Student: The target is a thioesterase domain-containing protein: MRVAPYFIEEYVRWSDVDFAGIIFYGSYVRFFEIAETELFRACGLAYAQVFDRYDVFLPRKAVHSEFYSPARLDDRLRVATYVGRIGTTSLTLNFDVFRGTGQALTAAGWMVLVCVDRKQLRPRPLPAALIEALAPHTLSLEAARAQLGAALPAP

The starting binder is this nanobody: QVQLVESGGGLVQPGGSLRLSCAASGFTSPIYEMAWFRQAPGKEREGVSWLITVGDSTTYVDSVKDRFTISRHNANNTVYLQMNMLKPEDTAIYYCAADPYDDDDVRPYGSYYWGQGTQVTVSS

Backbone model:
């Protein structure tokens, strides 16, 4: 099966920026949440249907972001989202953010979701059917970056 | 102890084919991803193809798409790279890489174990 990251486009909005018109670091978490929701929708799932169909919740365990260049008010951001890692009870979503039409990353991040039983809220293995539904957008960071032609800034 | 052994490299004429094999042993947990990388003379090592064992998802860089095919044998922890329509620019040392499952790992990416490499030369 050939797979790829899922893209969304978002414009940097007034509520996303500081006085100088430069994006707040925290605004990327909102973009990541939007991208996650749209990835699930692209996999045939309204976000709430994940909970009902598989009898689980997916609380966050970790959120990480790295910022390579500033984005400004009205910039168009392209957010590439993919399932970068599948653990036994955890799911890592990766986000690669590009500004305009370029291939240089302006930001990147990930979210770790923990699969818990809906009733008892204890960790449980990811349902096999959920893993299968996400398969079209499941690829490692190495594979995704190579496919995207993503340019990383020098350390 | 973890070991990855590549085989199947060699000299081939342009337009020819080769099949690389990588046998993985010594892993204490199932392998999550197998991959092929290559390093041409004077260039940085680059990824070529990836296979995630969950759902057998495969990825290729554009330069080898439709010419190379990654596949595996579940019973033997062996991954293959079928290389067709070979070009001189495919000349490189090809490395097998493997990333095992880690149930406690919440990293956004795994860590590869590496093979020793096998030389592929495409020349008249």
């Amino acid at each position: 099966m050939r797979v790829a990251p899922y893209f969304i486009e978002e414009y940097v909005r007034w509520s996303d920026v500081d006085f100088a018109g430069i994006i707040f670091y925290g605004s990327y978490v909102r973009f990541f949440e939007i991208a996650e929701t749209e990835l699930f929708r692209a996999c045939g799932l309204a976000y709430a249907q994940v909970f009902d169909r598989y009898d689980v919740f997916l609380p966050r365990k970790a959120v990480h972001s790295e910022f390579y260049s500033p984005a400004r008010l009205d910039d168009r951001l392209r957010v590439a989202t993919y399932v970068g890692r599948i653990g036994t009870t955890s799911l890592t979503l990766n986000f690669d953010v590009f500004r305009g039409t370029g291939q240089a990353l302006t930001a990147a991040g990930w979210m770790v979701l923990v699969c818990v039983d809906r009733k008892q809220l204890r960790p449980r293995p990811l349902p096999a059917a959920l893993i299968e539904a996400l398969a079209p957008h499941t690829l490692s960071l190495e594979a995704a970056r190579a496919q995207l032609g993503a340019a990383l800034p020098a350390p | 102890q973890v070991q990855l052994v590549e085989s199947g490299g060699g000299l081939v004429q342009p337009g020819g084919s080769l099949r690389l094999s990588c046998a993985a042993s010594g892993f204490t947990s199932p392998i999550y991803e197998m991959a092929w990388f290559r390093q041409a003379p004077g260039k940085e090592r680059e990824g070529v193809s990836w296979l995630i064992t969950v759902g057998d998802s495969t990825t290729y860089v554009d330069s080898v798409k439709d010419r190379f095919t990654i596949s595996r044998h579940n019973a033997n922890n062996t991954v293959y790279l079928q290389m067709n329509m070979l070009k001189p620019e495919d000349t490189a040392i090809y490395y097998c890489a493997a990333d095992p499952y880690d149930d406690d790992d919440v990293r956004p990416y795994g860590s590869y174990y590496w093979g020793q490499g096998t030389q592929v030369t495409v020349s008249s």

How does it sit?

Tutor: All structures and outcomes here are computed predictions, not measurements. Numbering is sequential along each chain, with no antibody scheme. In CDR1, Y32 lies against target R85 and hydrogen-bonds to target I86's backbone, while E33 hydrogen-bonds to target S140. CDR2 meets the target's N-terminus and its T138 to A146 stretch. In CDR3, D99 forms a salt bridge with target R85, and P108 rests on target T92 and W110.

Student: The first round is V54→I/D104→N. V54 grazes target I86 and I131, and D104 has no lasting contact. What happens?

Tutor: The pair is predicted to be beneficial and becomes the baseline for further mutations. I54 settles against target I86, while N104 stays free. Binder D66 gains a salt bridge with target R2, and Y101 a hydrogen bond to target T88. Isoleucine's extra carbon may improve hydrophobic packing, though neither mutation is tested alone.

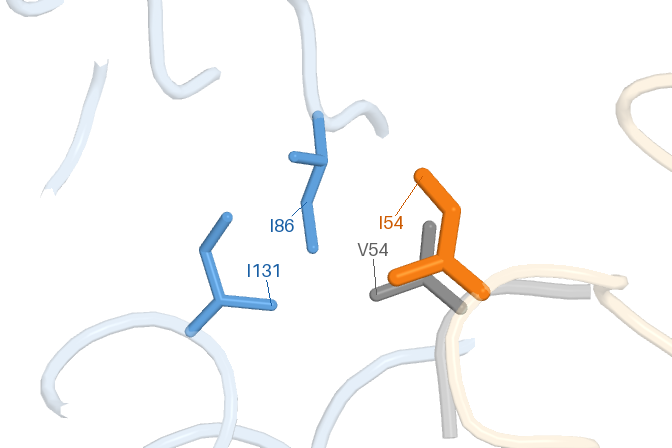
V54→I beside target I86 and I131, with the old side chain gray, the new one orange and target residues blue. Throughout, dashed lines are the polar contacts of just the one model drawn; the text counts only contacts that most of the models share.

Student: What about I54→M/D103→Y? I54 contacts target I86, and D103 hydrogen-bonds to target T88.

Tutor: This is expected to be a much weaker binder, so the baseline stays. No reliable placement emerges, leaving no contacts to explain why.

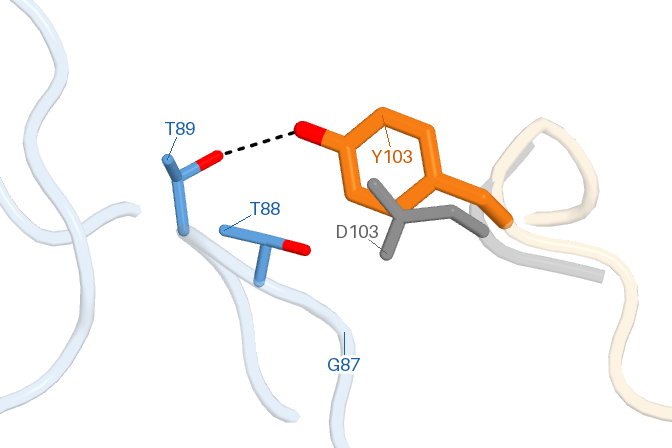
D103→Y with target G87, T88 and T89.

Student: And D103→Y/V106→W? D103 holds target T88, while V106 touches target V112 and makes a backbone hydrogen bond to target T92.

Tutor: It is predicted to bind far worse and is dropped. Y103 only brushes target T88. W106 keeps valine's contacts and adds target W110, while P108 loses target L141. Two bulky rings may crowd CDR3, but their effects can't be separated.

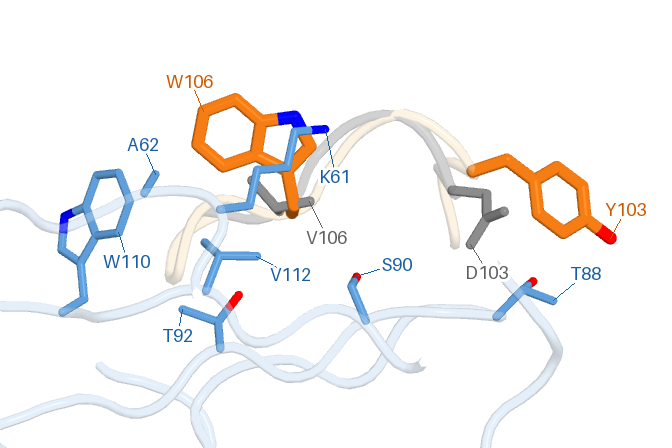
D103→Y/V106→W near target T88, T92, W110 and V112.

Student: Next is Y32→F/Y112→L. Y32 lies on target R85 and I86, bonding to the latter's backbone, and Y112 leans on target E142.

Tutor: That is computed to be highly unfavorable and isn't kept. The binding arrangement is too uncertain to read. Phenylalanine lacks tyrosine's hydroxyl and leucine lacks the ring too, so either loss could matter.

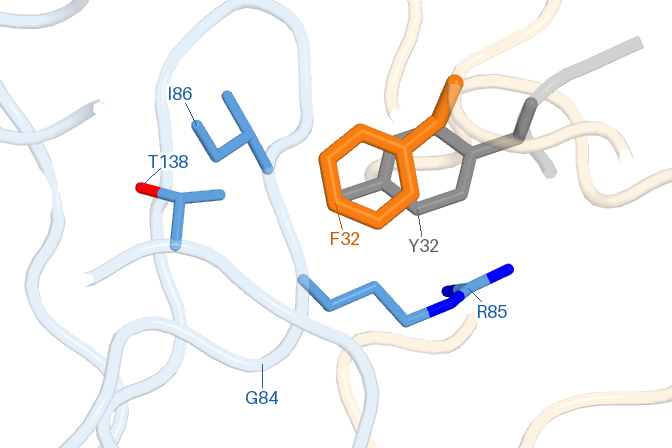
Y32→F beside target G84, R85, I86 and T138.

Student: How does S57→T/Y101→N fare? S57 touches target V3, and Y101 sits on target G87 and hydrogen-bonds to target T88.

Tutor: It is predicted to bind better and becomes the baseline. T57 keeps target V3, reaches target A135 and hydrogen-bonds to target T138's backbone. N101 merely skims target R85, while R107 now meets target W110. Threonine's methyl may fill a small gap, or CDR3 may settle better without the tyrosine.

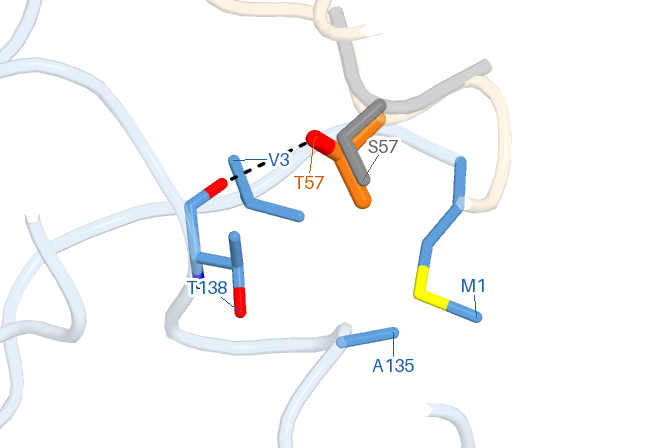
S57→T among target M1, V3, A135 and T138.

Student: What about G110→Q? That binder glycine has no persistent target contact.

Tutor: This is expected to be a much stronger binder, and it is carried forward. Q110 lies against target S140 and hydrogen-bonds to target E142's backbone. Its neighbor Y109 now contacts target L141 and W110, hydrogen-bonding to the tryptophan. Glutamine probably bridges to an available backbone group, and replacing flexible glycine may also steady the loop.

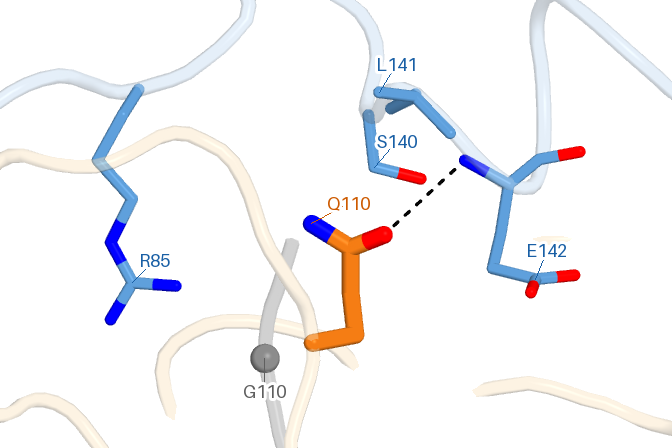
G110→Q with target R85, S140, L141 and E142.

Student: And D56→E? D56 makes a backbone-to-backbone hydrogen bond with target M1.

Tutor: It is predicted to be neutral, so the baseline keeps aspartate. E56 makes the same bond, which presumably doesn't depend on side-chain length.

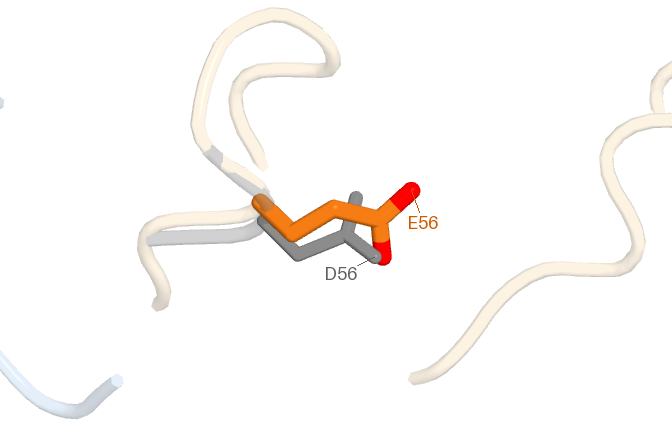
D56→E, with no target residue near enough to draw.

Student: Then Y32→G/P100→S? Y32 engages target R85 and I86, and P100's backbone hydrogen-bonds to that arginine.

Tutor: The pair is predicted to destabilize the complex and is set aside. S100 keeps the backbone bond, but G32 loses contact and the nanobody shifts. CDR2 finds some new contacts, while E33 lets go of target S140, W50 of target A146, and D56 of target M1. Losing the ring, proline's rigidity or both may loosen the fit.

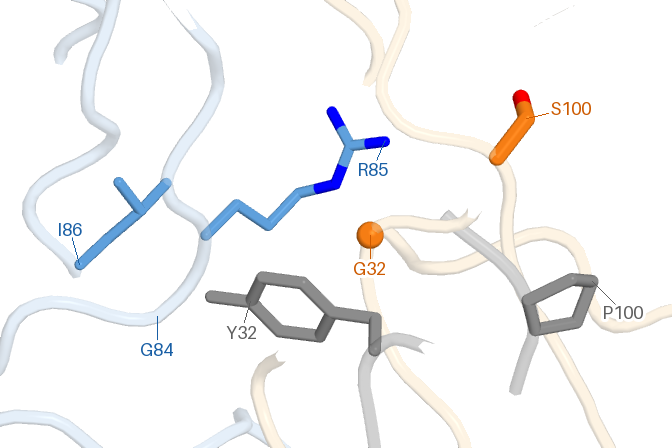
Y32→G/P100→S beside target G84, R85 and I86.

Student: What does Q110→R/Y112→M do? Both binder residues contact target E142, and Q110 also touches target S140.

Tutor: It is predicted to be strongly deleterious, and the baseline stands. R110 ends up against target R85, another positive charge, and M112 has no lasting contact. Y109 also loses its hydrogen bond to target W110. Repulsion is a plausible cause, though the missing tyrosine may contribute.

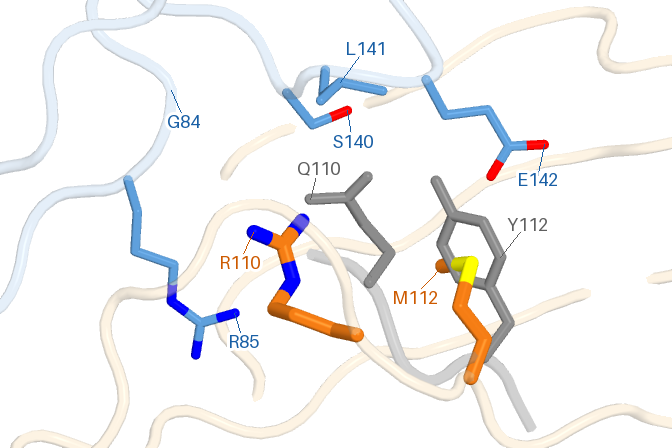
Q110→R/Y112→M near target R85, S140 and E142.

Student: How about T59→A? T59 touches target L139, A143 and Q147.

Tutor: It is predicted to bind about equally well and isn't adopted. A59 retains only target L139, suggesting that threonine's other contacts add little.

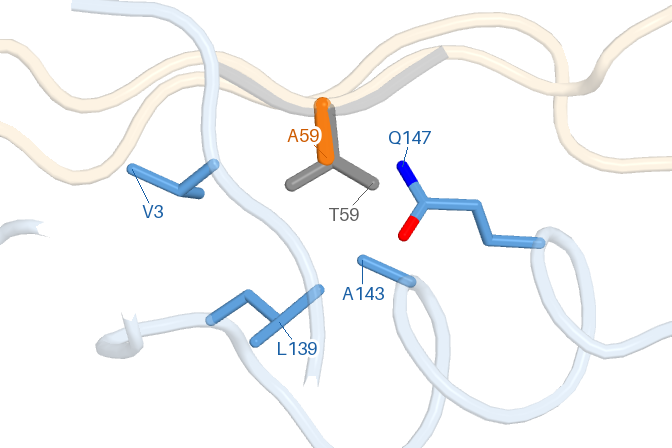
T59→A with target V3, L139, A143 and Q147.

Student: The next round is P108→S/Y109→M. P108 nestles among target G84, T92, N94 and W110, while Y109 engages target W110 and L141.

Tutor: That is predicted to destabilize the complex greatly, so it is discarded. Neither new residue holds on to the target. V106 picks up target K61, but over in CDR2, T57 loses target A135 and its bond to target T138. The two rings probably help seat CDR3, though this round can't divide the blame.

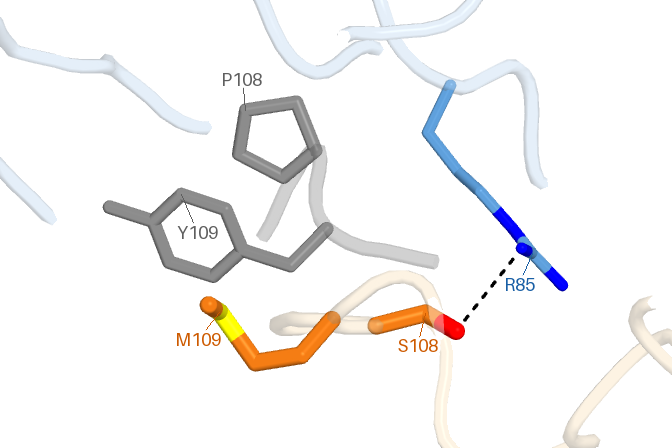
P108→S/Y109→M with target R85, the old binder overlaid on the new pose.

Student: And D56→N, where the binder's backbone pairs with target M1?

Tutor: The mutation is computed to be neutral, leaving the baseline unchanged. N56 keeps the backbone bond, so the negative charge seems dispensable.

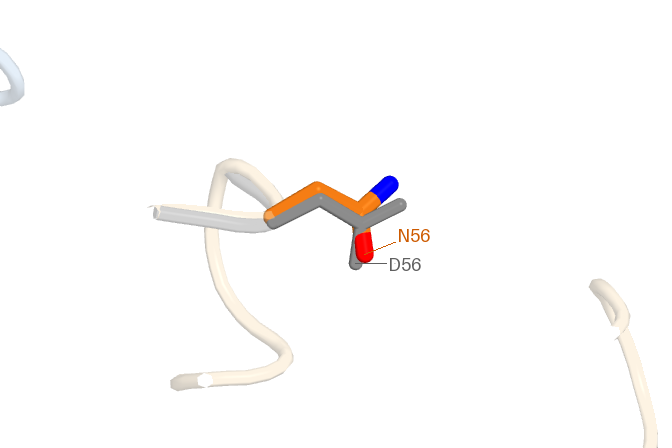
D56→N, with no target residue within drawing range.

Student: What of D103→G/R107→Q? D103 hydrogen-bonds to target T88's side chain and backbone, and R107 rests on target W110.

Tutor: Together they are predicted to be neutral and aren't carried forward. G103 gives up the bonds, Q107 still rests on the tryptophan, and D105 gains target G87. Those bonds thus look expendable here, hinting that the D103→Y designs suffer from tyrosine's bulk or their partner mutations.

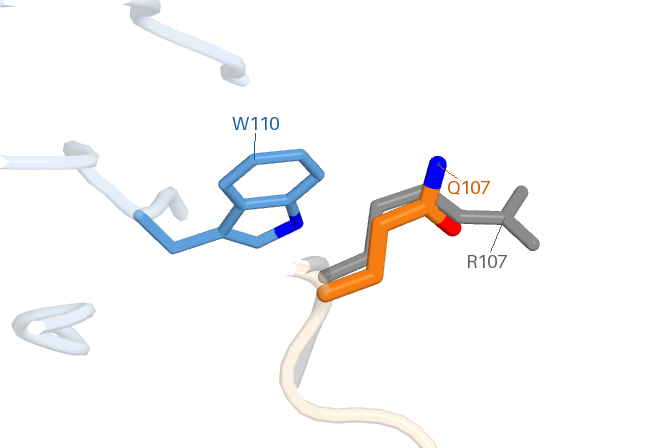
R107→Q beside target W110.

Student: What happens with D99→Q? D99 has the salt bridge to target R85.

Tutor: The design is predicted to bind much worse, so D99 stays. Q99 still hydrogen-bonds to the arginine, but P108 loses target G84, Q110 loses target S140, and Y109's bond to target W110 disappears. A longer, neutral amide apparently can't replace the charge pair, which may also position the loop.

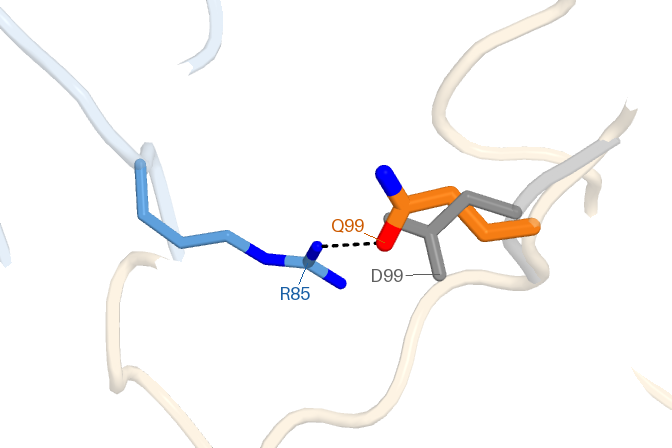
D99→Q beside target R85.

Student: And P108→E, at the proline lying on target G84, T92, N94 and W110?

Tutor: It is computed to be very unfavorable and is dropped. Of those contacts, E108 keeps only target W110, and it comes close to the like-charged target E66. T57 and Q110 lose their bonds to the target's backbone. This spot seems to suit a compact, rigid, uncharged residue.

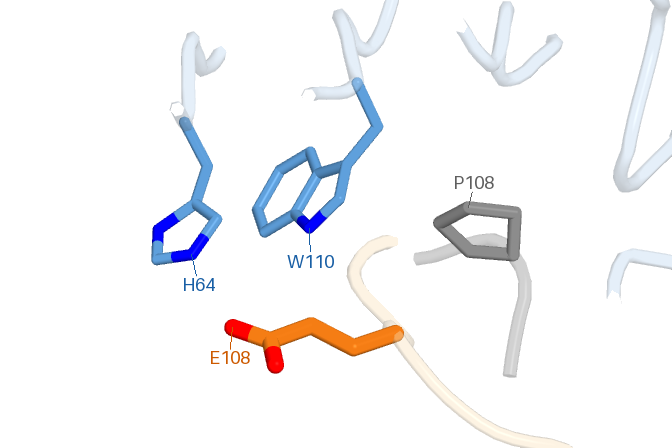
P108→E with target H64 and W110, the old binder overlaid on the new pose.

Student: How does I52→T/R107→Q do? I52 contacts target T138 and L139, and R107 contacts target W110.

Tutor: It is expected to be a weaker binder and isn't kept. Q107 preserves its contact, but T52 has none that lasts, Y32 no longer lies against target I86, and P108 loses target G84. Since R107→Q also appears in a neutral pair, lost hydrophobic bulk at binder position 52 is the likelier cause, though unproven.

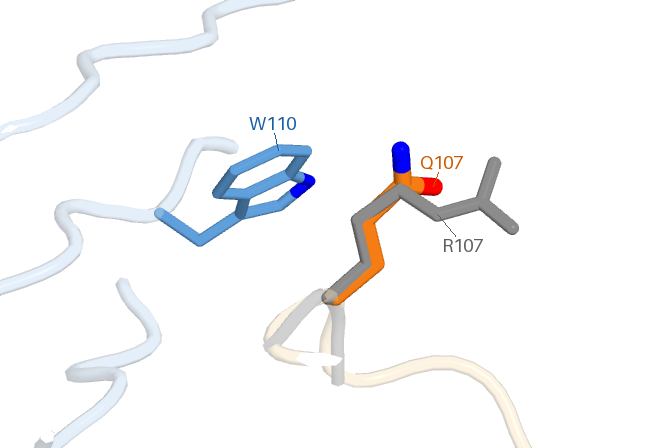
R107→Q next to target W110.

Student: What about I52→W/P108→Y? I52 sits on target T138 and L139, and P108 on the strands around target T92 and W110.

Tutor: The combination is predicted to be severely deleterious, and the baseline holds. The nanobody can't be placed with confidence, so crowding by the larger rings is only a guess.

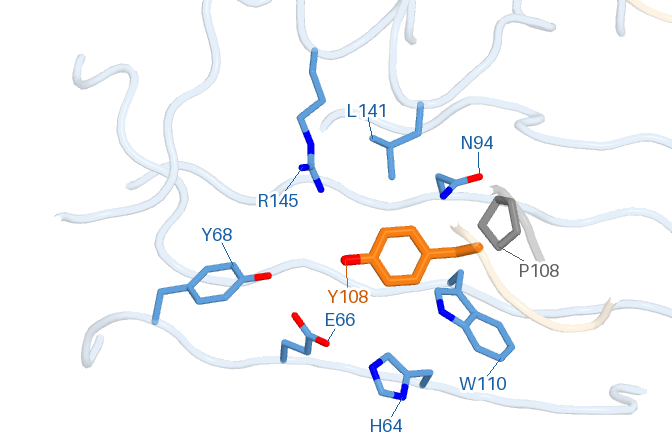
P108→Y among target H64, E66, N94, W110 and L141.

Student: And D105→F/R107→K? D105 only grazes target R85, and R107 lies along target W110.

Tutor: This pair is predicted to bind far worse and is left out. F105 meets target S90 and makes a backbone hydrogen bond to target T92, while K107 keeps the tryptophan. However, T57 and D103 lose bonds to the target's backbone, and T59 loses target L139. Accommodating the new side chains may pull the rest out of alignment.

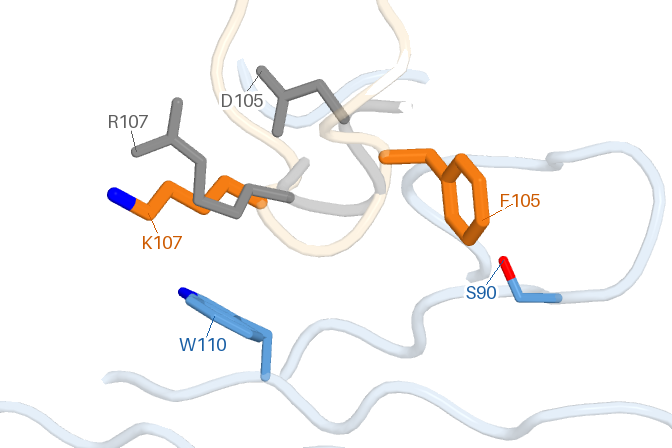
D105→F/R107→K with target S90 and W110.

Student: Which design is best overall?

Tutor: The one carrying V54→I/S57→T/Y101→N/D104→N/G110→Q. Its interface is confidently modelled, and it is expected to be a much stronger binder than the start.

Its sequence is: QVQLVESGGGLVQPGGSLRLSCAASGFTSPIYEMAWFRQAPGKEREGVSWLITIGDTTTYVDSVKDRFTISRHNANNTVYLQMNMLKPEDTAIYYCAADPNDDNDVRPYQSYYWGQGTQVTVSS

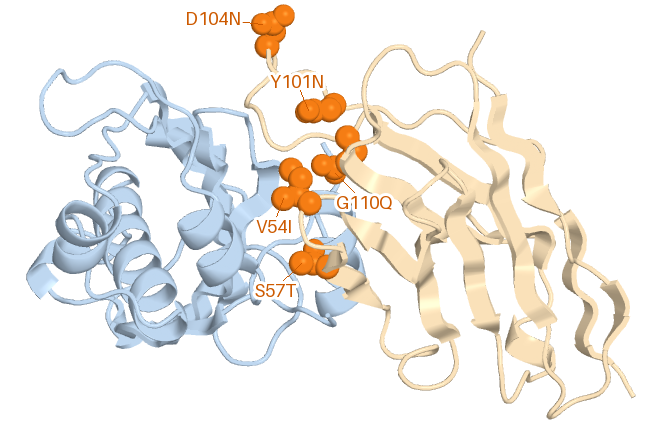
The whole final complex, with the target pale blue, the binder pale orange and side chains that differ from the start as orange spheres.

Student: So what does this target want from a binder?

Tutor: The predictions most clearly favor three CDR3 residues, each backed by a single mutation: negatively charged D99 opposite target R85, compact P108 against the strands around target W110, and neutral, polar Q110 reaching target S140 and E142.

With less certainty, since the evidence comes from pairs, they favor tyrosines at binder positions 32, 109 and 112, medium-sized hydrophobic side chains at 52 and 54, and threonine at 57. Binder positions 56 and 59 tolerate the substitutions tried, as do 103 and 107 when changed together to glycine and glutamine.

They disfavor neutralizing binder D99, placing like charges near target R85 or E66, and stripping the rings from interface residues. Every design adding a large aromatic at binder position 52, 103, 105, 106 or 108 is also predicted to bind much worse, although always alongside a second mutation.